Sixteen variants of a nanobody against a DUF2442 domain-containing protein

The target is a DUF2442 domain-containing protein from Bacteria.

Target sequence: MNKKHFRINSVEPLPDYKLRISFADETTFELSLAEWIKTSRALSPLKDPELFAKARVGFAGASVEWVQDELDLAADNLRNLAVEQAGGIGHERIRNWLHETGLTLNQAADALGISRRMLIYYRDGEKPVPRHIWLACLGWEATRPKDPKLLPERIPSVQEYAAIHQS

Starting nanobody (VHH), numbered sequentially along the chain: QVQLVESGGGLVRTGGSLRLSCAASGSISIKLYWKWYRQAPGLQREWIATISFYGSTRYASSVEGRFTGSRENEETVYLYLNNLEPEDTAVYYCEVYNPFSDTSYWGQGTQVTVSS

A model of the two together, with the target as the first chain:
């Protein structure tokens, strides 16, 4: 783990299964693990508040750890959860979309109308995913063009759109 | 090692319903995404549903409103197929995907056949 945005500097356990986490890129988040603890057998020991309170930063800031080598959560998953709970679009959505569509990076960048470099920044969590980029991913799925290089036929220019709607 | 087994496929009439299940053997962390795909003969494999460990679901537009995915527990997910049409005839596959490691595990598939 060599990227600052996935390296944890500190963790503070809070009441009600929350954590305050700061990362090496100088960001700080408050996030809740309540749903994960409720839905995972592996995390069910964390229902005990005394164990939850023992949260500490794992080796090299790569995780939050409660029981060494047995009960930890990876920093990149925690970052994704924190970004999503703060109302943002997490990088895992972009990774999942690329995987689901089967598009290469070049094809996906073309489909979204962005550079390959920007797509990689979003995929890797280095830059916030803009709302319009996620909406474009959803729009691409809804139209599923037969040629991945093609724009969806249903998004004309303003002039073309006006012409279509004139009777 | 994770092994996935799909079940619940079969022959059903147009308008019918089926419930598919995907069961995992071995240890599956909460970091995984469960995905459903289908492949009709001669066509590319099509993503149709994702069930995240965050509790959210997403569907391809071709099945939204008719198919519903749910997670039973860490080892099992379901896909409810309603209002089936002949165009839904395919082999349905389950995948478990970890975006952190970019690791996938696939099942062998279960055949769904919808007759007119």

Every structure and every binding outcome described here is computed by a model; none is a laboratory result.

1. The first variant carries Phe100→His in CDR3. In the starting design, Phe100 packs against the target's Met1 and Asp76. The variant is superior by the score and becomes the running best. His100 now packs on the target's Ala74 and Asp76 and forms a hydrogen bond with Asp76. A polar ring probably suits this acidic neighbor better than a purely greasy one.

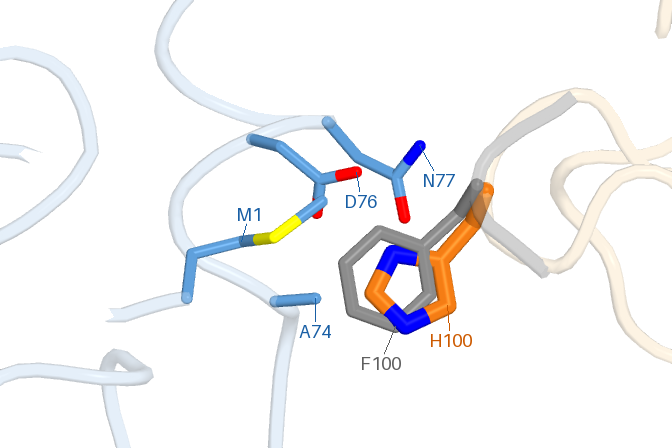
Phe100→His with the target's Met1, Ala74, Asp76 and Asn77; the old side chain is gray, the new one orange and the target's residues blue. Only one of the repeated predictions is pictured each time, with dashes for its possible hydrogen bonds; the text follows the consensus of the predictions, so the two can differ.

2. Tyr54→Glu/Arg58→Asn changes two CDR2 positions. Tyr54 packs on the target's Trp36 and Leu81, while Arg58 forms a salt bridge with the target's Glu100 and packs on its Trp134. The pair is predicted to impair binding severely, and the running best stands. The model finds no placement it trusts, so new contacts cannot be read. Asn58 has no charge to offer Glu100, which may contribute, but the two replacements are not separated here.

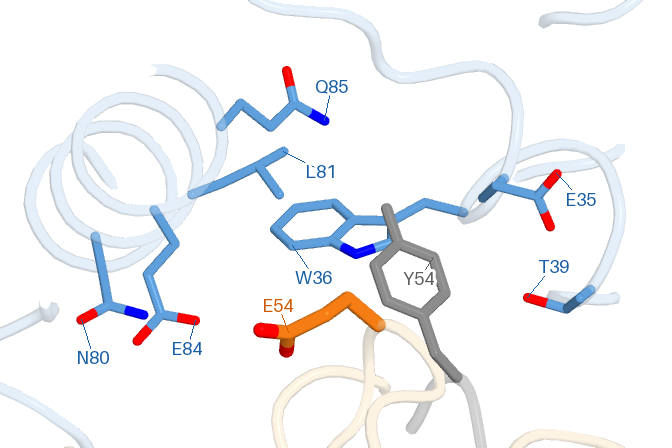
Tyr54→Glu with the target's Glu35, Trp36, Thr39, Asn80, Leu81, Glu84 and Gln85.

3. Tyr54→Trp/Thr103→Asp joins a CDR2 replacement to one in CDR3. Tyr54 lies against the target's Trp36 and Leu81; Thr103 has no lasting contact with the target. This variant is expected to be a stronger binder, and it takes over as the running best. Trp54 packs on the target's Glu35 and Trp36, whereas Asp103 still touches nothing steadily. Nearby, the binder's Asp102 gains a salt bridge with the target's Arg95. The larger aromatic ring plausibly helps against Trp36, though the gain belongs to the pair.

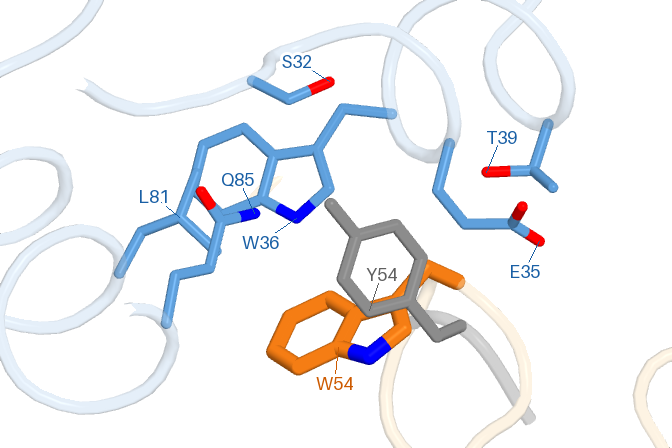
Tyr54→Trp with the target's Ser32, Glu35, Trp36, Thr39, Leu81 and Gln85.

4. Arg58→Lys is a single replacement in CDR2. Arg58 holds a salt bridge with the target's Glu100 and packs on Trp134. The variant is far inferior by the score, so the running best is unchanged. No reliable pose emerges to show what Lys58 does. Since lysine keeps the positive charge, charge alone seems not to be enough at this position; the contacts do not say what else is missing.

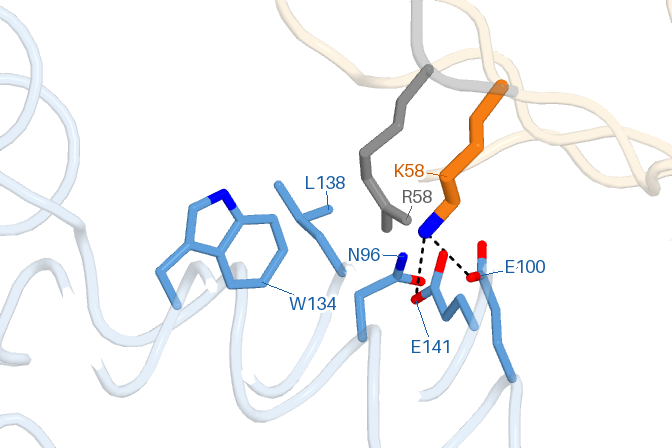
Arg58→Lys with the target's Asn96, Glu100, Trp134, Leu138 and Glu141.

5. Lys31→Asn/Tyr33→Pro/Trp54→Phe alters two CDR1 residues and one in CDR2. Lys31 packs on the target's Asn77; Tyr33 hydrogen-bonds to Glu92 and packs on Asn96; Trp54 packs on Glu35 and Trp36. Together these are predicted to be very harmful, and the running best is kept. The binder shifts on the target. Phe54 retains both of its predecessor's contacts, but Asn31 and Pro33 make only marginal ones. Proline cannot replace tyrosine's ring and hydroxyl, a likely but unisolated part of the loss.

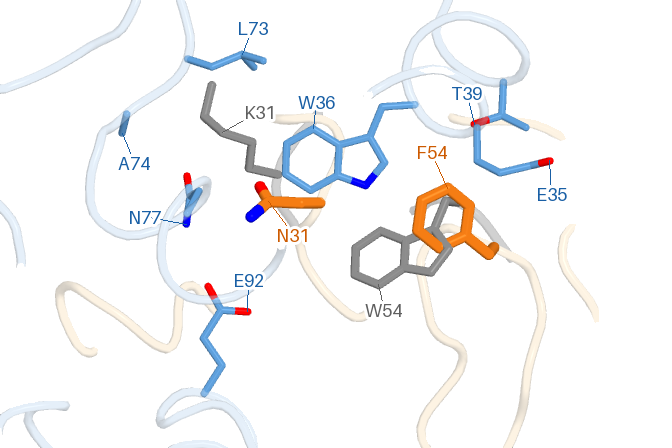
Trp54→Phe and Lys31→Asn with the target's Glu35, Trp36, Thr39, Leu73, Ala74, Asn77 and Glu92.

6. Tyr33→Thr/Thr50→Ile/Tyr97→Arg spans all three CDRs. Tyr33 bonds to the target's Glu92 and packs on Asn96, Thr50 hydrogen-bonds to Glu100, and Tyr97 packs on Asn96 and His99. The variant is expected to be a much weaker binder; the running best remains. Its modelled placement is too uncertain to yield contacts. Two aromatic rings disappear at once, which probably matters, but no single replacement can be blamed.

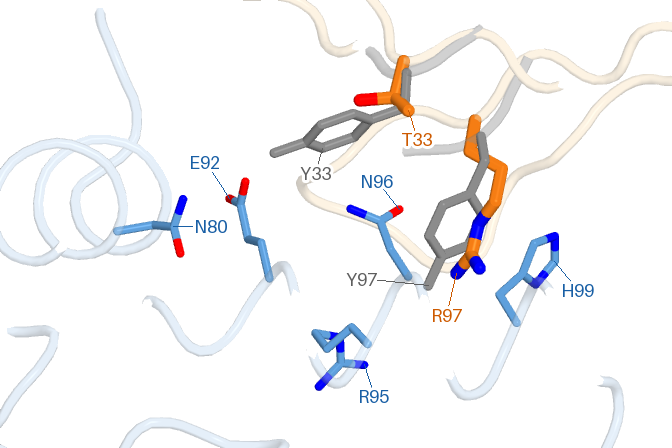
Tyr97→Arg and Tyr33→Thr, with the variant laid onto the earlier design's pose, beside the target's Asn80, Glu92, Arg95, Asn96 and His99.

7. Tyr33→Arg tests CDR1 position 33 by itself. The tyrosine there hydrogen-bonds to the target's Glu92 and packs on Asn96. By the score, this variant is far inferior, and the running best does not move. Again the model reaches no dependable pose. Arginine could in principle pair with acidic Glu92, so its failure suggests that a positive charge does not make up for the lost aromatic ring.

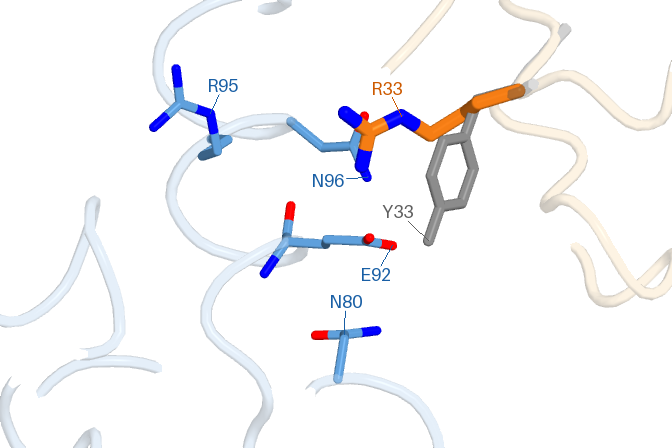
Tyr33→Arg, with the variant laid onto the earlier design's pose, beside the target's Asn80, Glu92, Arg95 and Asn96.

8. Tyr33→Gly/Phe53→Leu/Ser104→Gly touches CDR1, CDR2 and CDR3. Tyr33 has its bond to the target's Glu92 and its packing on Asn96; Phe53 packs on Trp36; Ser104 only grazes His99. Binding is predicted to be strongly impaired, leaving the running best in place. No contacts can be assigned with confidence. Glycine removes the whole side chain at position 33, a probable contributor, although the other two replacements cloud the reading.

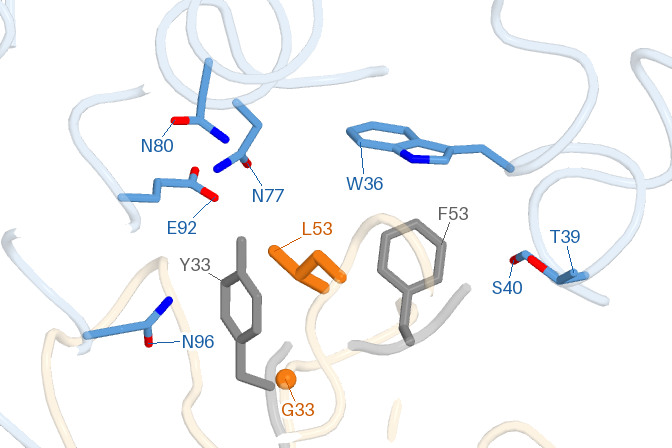
Phe53→Leu and Tyr33→Gly, with the variant laid onto the earlier design's pose, beside the target's Trp36, Thr39, Ser40, Asn77, Asn80, Glu92 and Asn96.

9. Arg58→His returns to CDR2 position 58 with a single replacement. Arg58 supplies the salt bridge to the target's Glu100 and packing on Trp134. The variant is predicted to be harmful, though less drastically than Arg58→Lys, and the running best stays. His58 makes only slight contact with Glu100, and the binder's Arg71 stops packing on the target's Thr39. Histidine is smaller than arginine and often uncharged, which likely weakens its hold on Glu100.

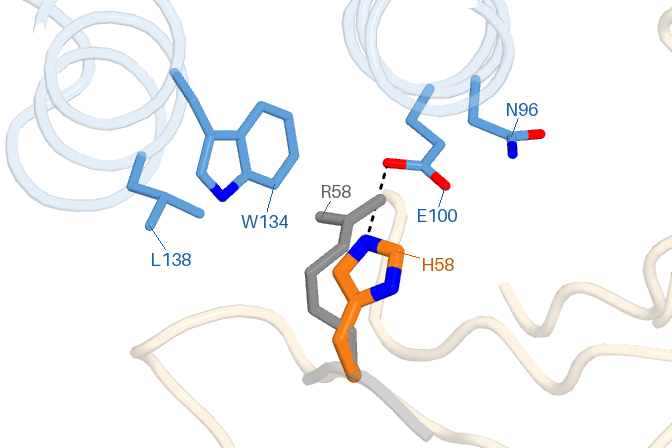
Arg58→His with the target's Asn96, Glu100, Trp134 and Leu138.

10. Ile30→Leu/Lys35→Arg/Tyr97→Glu combines two CDR1 replacements with one in CDR3. Ile30 packs on the target's Ser40 and Leu43. Lys35 hydrogen-bonds to Asn96, forms a salt bridge with Glu100 and packs on His99 and Glu100. Tyr97 packs on Asn96 and His99. This variant is expected to be a far weaker binder, so the running best carries on. The pose moves: Leu30 packs on Leu43 and Leu73, Arg35 bonds to Asn96 and His99, and Glu97 gains a salt bridge with Arg95. The new charge pair evidently does not compensate; losing Lys35's link to Glu100 may be part of the cost.

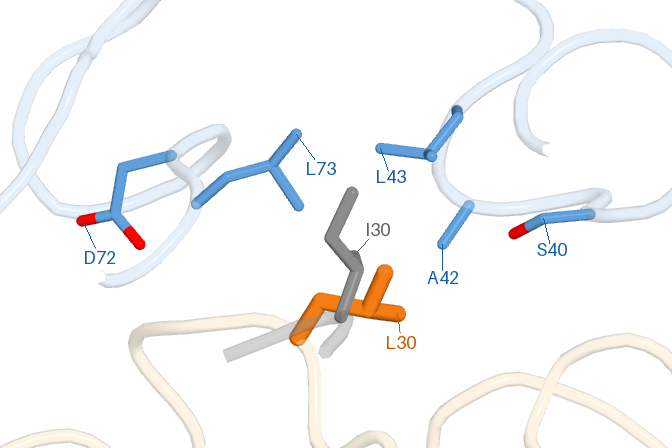
Ile30→Leu, with the old binder laid onto the new pose, beside the target's Ser40, Ala42, Leu43, Asp72 and Leu73.

11. Leu32→Met/His100→Ser/Ser104→Gly changes one CDR1 residue and two in CDR3. Leu32 has no steady target contact, His100 packs on and hydrogen-bonds to the target's Asp76, and Ser104 barely reaches His99. The variant is predicted to improve binding and becomes the running best. Ser100 hydrogen-bonds to both Asp76 and Asn77, while Met32 and Gly104 have no steady contact. A small polar side chain seems well matched to these two polar residues, but the benefit cannot be assigned to Ser100 alone.

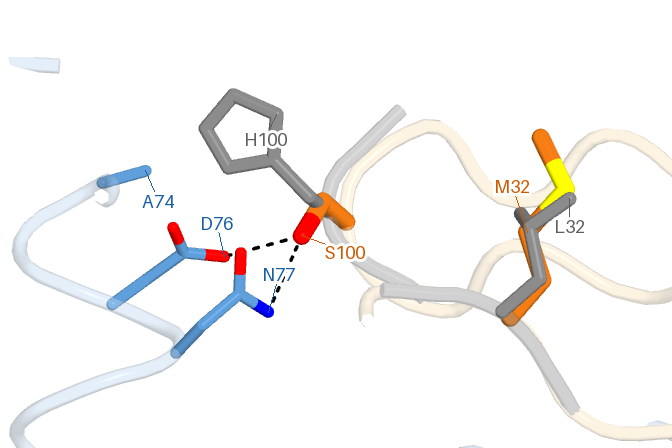
His100→Ser and Leu32→Met with the target's Ala74, Asp76 and Asn77.

12. Trp54→Phe now stands alone in CDR2. Trp54 packs on the target's Glu35 and Trp36. The replacement is predicted to be harmless: the score is about level, and the running best keeps Trp54. Phe54 packs on the same two residues. Elsewhere, the binder's Tyr97 gains a hydrogen bond to the backbone of Arg95, and Ile30 loses its packing on Leu73. Either aromatic ring appears able to serve beside Trp36.

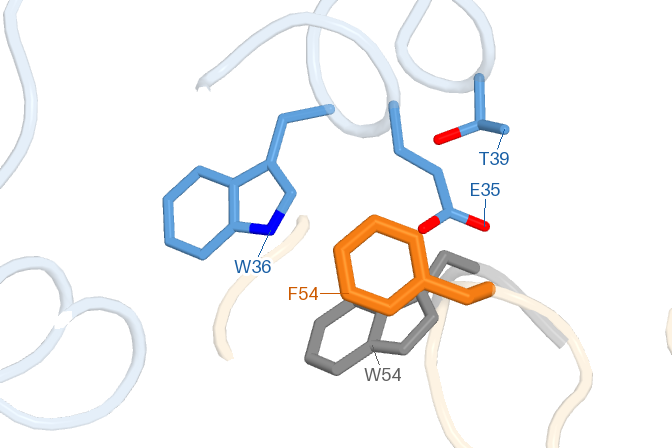
Trp54→Phe with the target's Glu35, Trp36 and Thr39.

13. Thr50→Asp/Tyr97→Lys pairs a CDR2 replacement with one in CDR3. Thr50 hydrogen-bonds to the target's Glu100; Tyr97 packs on Asn96 and His99. By the score the variant is far inferior, and the running best is retained. The computed pose is not trustworthy enough to show new contacts. Asp50 would put a negative charge near negative Glu100, a plausible source of repulsion, but Lys97 changes at the same time.

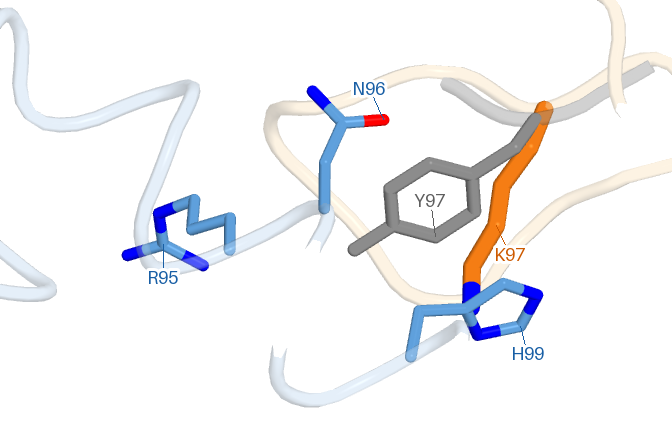
Tyr97→Lys, with the variant laid onto the earlier design's pose, beside the target's Arg95, Asn96 and His99.

14. Ser27→Tyr/Tyr97→Thr works at CDR1 and CDR3. Ser27 hydrogen-bonds to the target's Arg41, and Tyr97 packs on Asn96 and His99. The pair is predicted to be highly harmful; the running best is not replaced. With no settled pose, the fate of either contact is unknown. Threonine lacks the ring that packs at position 97, which may explain some of the drop, while the effect of Tyr27 remains unresolved.

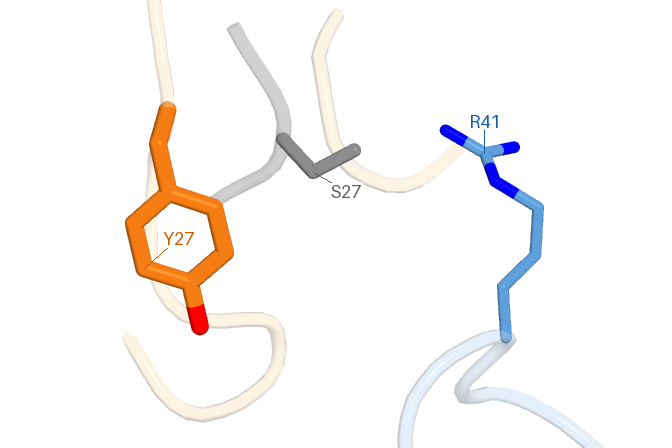
Ser27→Tyr, with the variant laid onto the earlier design's pose, beside the target's Arg41.

15. Lys35→Phe/Tyr97→Gln/Pro99→Asn replaces one CDR1 residue and two in CDR3. Lys35 bonds to the target's Asn96 and Glu100 and packs on His99 and Glu100. Tyr97 packs on Asn96 and His99. Pro99 packs on Glu92 and Arg95, and its backbone hydrogen-bonds to Arg95. Binding is expected to be far weaker, and the running best holds. In a shifted pose, Phe35 packs on Asn96 and His99, Gln97 bonds to and packs on His99, and Asn99 packs on Asp76. Phe35 cannot form the salt bridge with Glu100, a likely cost within this inseparable trio.

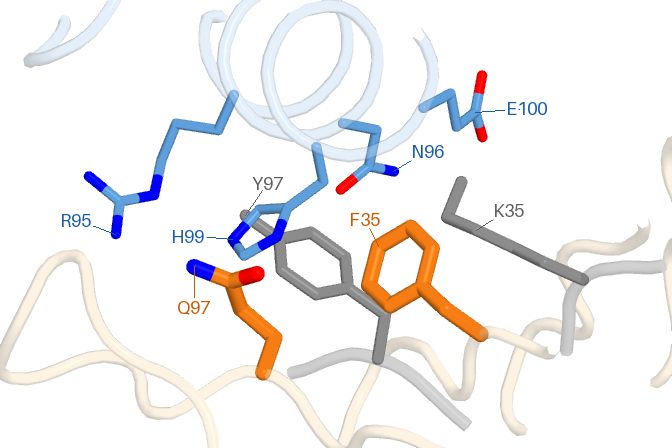
Lys35→Phe and Tyr97→Gln with the target's Arg95, Asn96, His99 and Glu100.

16. Lys35→Ser/Asp102→Glu joins CDR1 to CDR3. Lys35 holds the target's Asn96 and Glu100 and packs on His99; Asp102 barely meets His99. The variant is much inferior by the score, and the running best is again unchanged. Ser35 makes no steady contact, although Glu102 forms a salt bridge with Arg95. Tyr97 also loses its packing on Asn96. Short, uncharged serine cannot replace lysine's charge, and the new salt bridge apparently does not repay that loss.

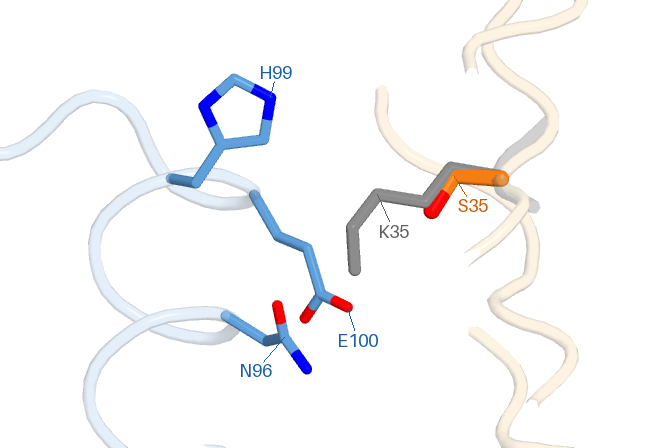
Lys35→Ser with the target's Asn96, His99 and Glu100.

The overall best is the variant from paragraph 11, predicted to be a far stronger binder than the starting design. It differs by Leu32→Met, Tyr54→Trp, Phe100→Ser, Thr103→Asp and Ser104→Gly.

Best nanobody sequence: QVQLVESGGGLVRTGGSLRLSCAASGSISIKMYWKWYRQAPGLQREWIATISFWGSTRYASSVEGRFTGSRENEETVYLYLNNLEPEDTAVYYCEVYNPSSDDGYWGQGTQVTVSS

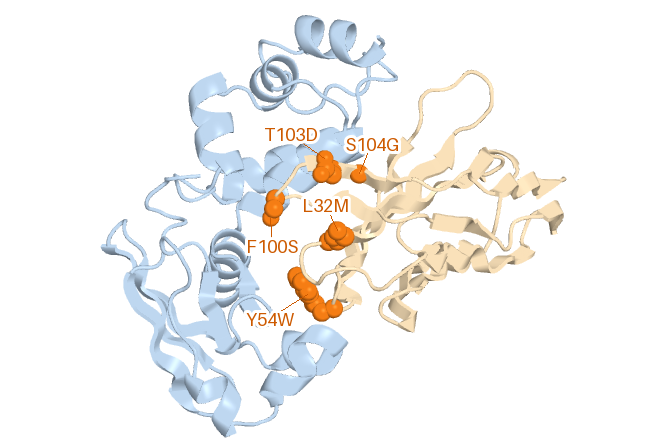
The whole final complex, with the target pale blue, the binder pale orange and the side chains that differ from the start shown as orange spheres.

What this target wants from a binder, as far as the predictions show, is a set of aromatic and positively charged side chains placed against particular partners. The clearest case is binder position 58, where arginine is favored opposite the target's Glu100 and Trp134: lysine and histidine each fail alone. Tyrosine is favored at 33, beside Glu92 and Asn96, and arginine alone fails there. Position 54 favors an aromatic residue against Trp36, with tryptophan and phenylalanine nearly equivalent.

Other lessons are less certain because replacements came together. Lysine at 35, facing Asn96 and Glu100, and tyrosine at 97, packing on Asn96 and His99, look worth keeping, since every variant that changes either one falls far behind. Thr50 also looks worth keeping, and a negative charge there is best avoided near Glu100. At 100, a polar side chain is favored near Asp76 and Asn77: histidine beats phenylalanine on its own, and serine features in the best design. Finally, an added salt bridge with Arg95 is no safe substitute for these contacts, as the variants with Glu97 and Glu102 suggest.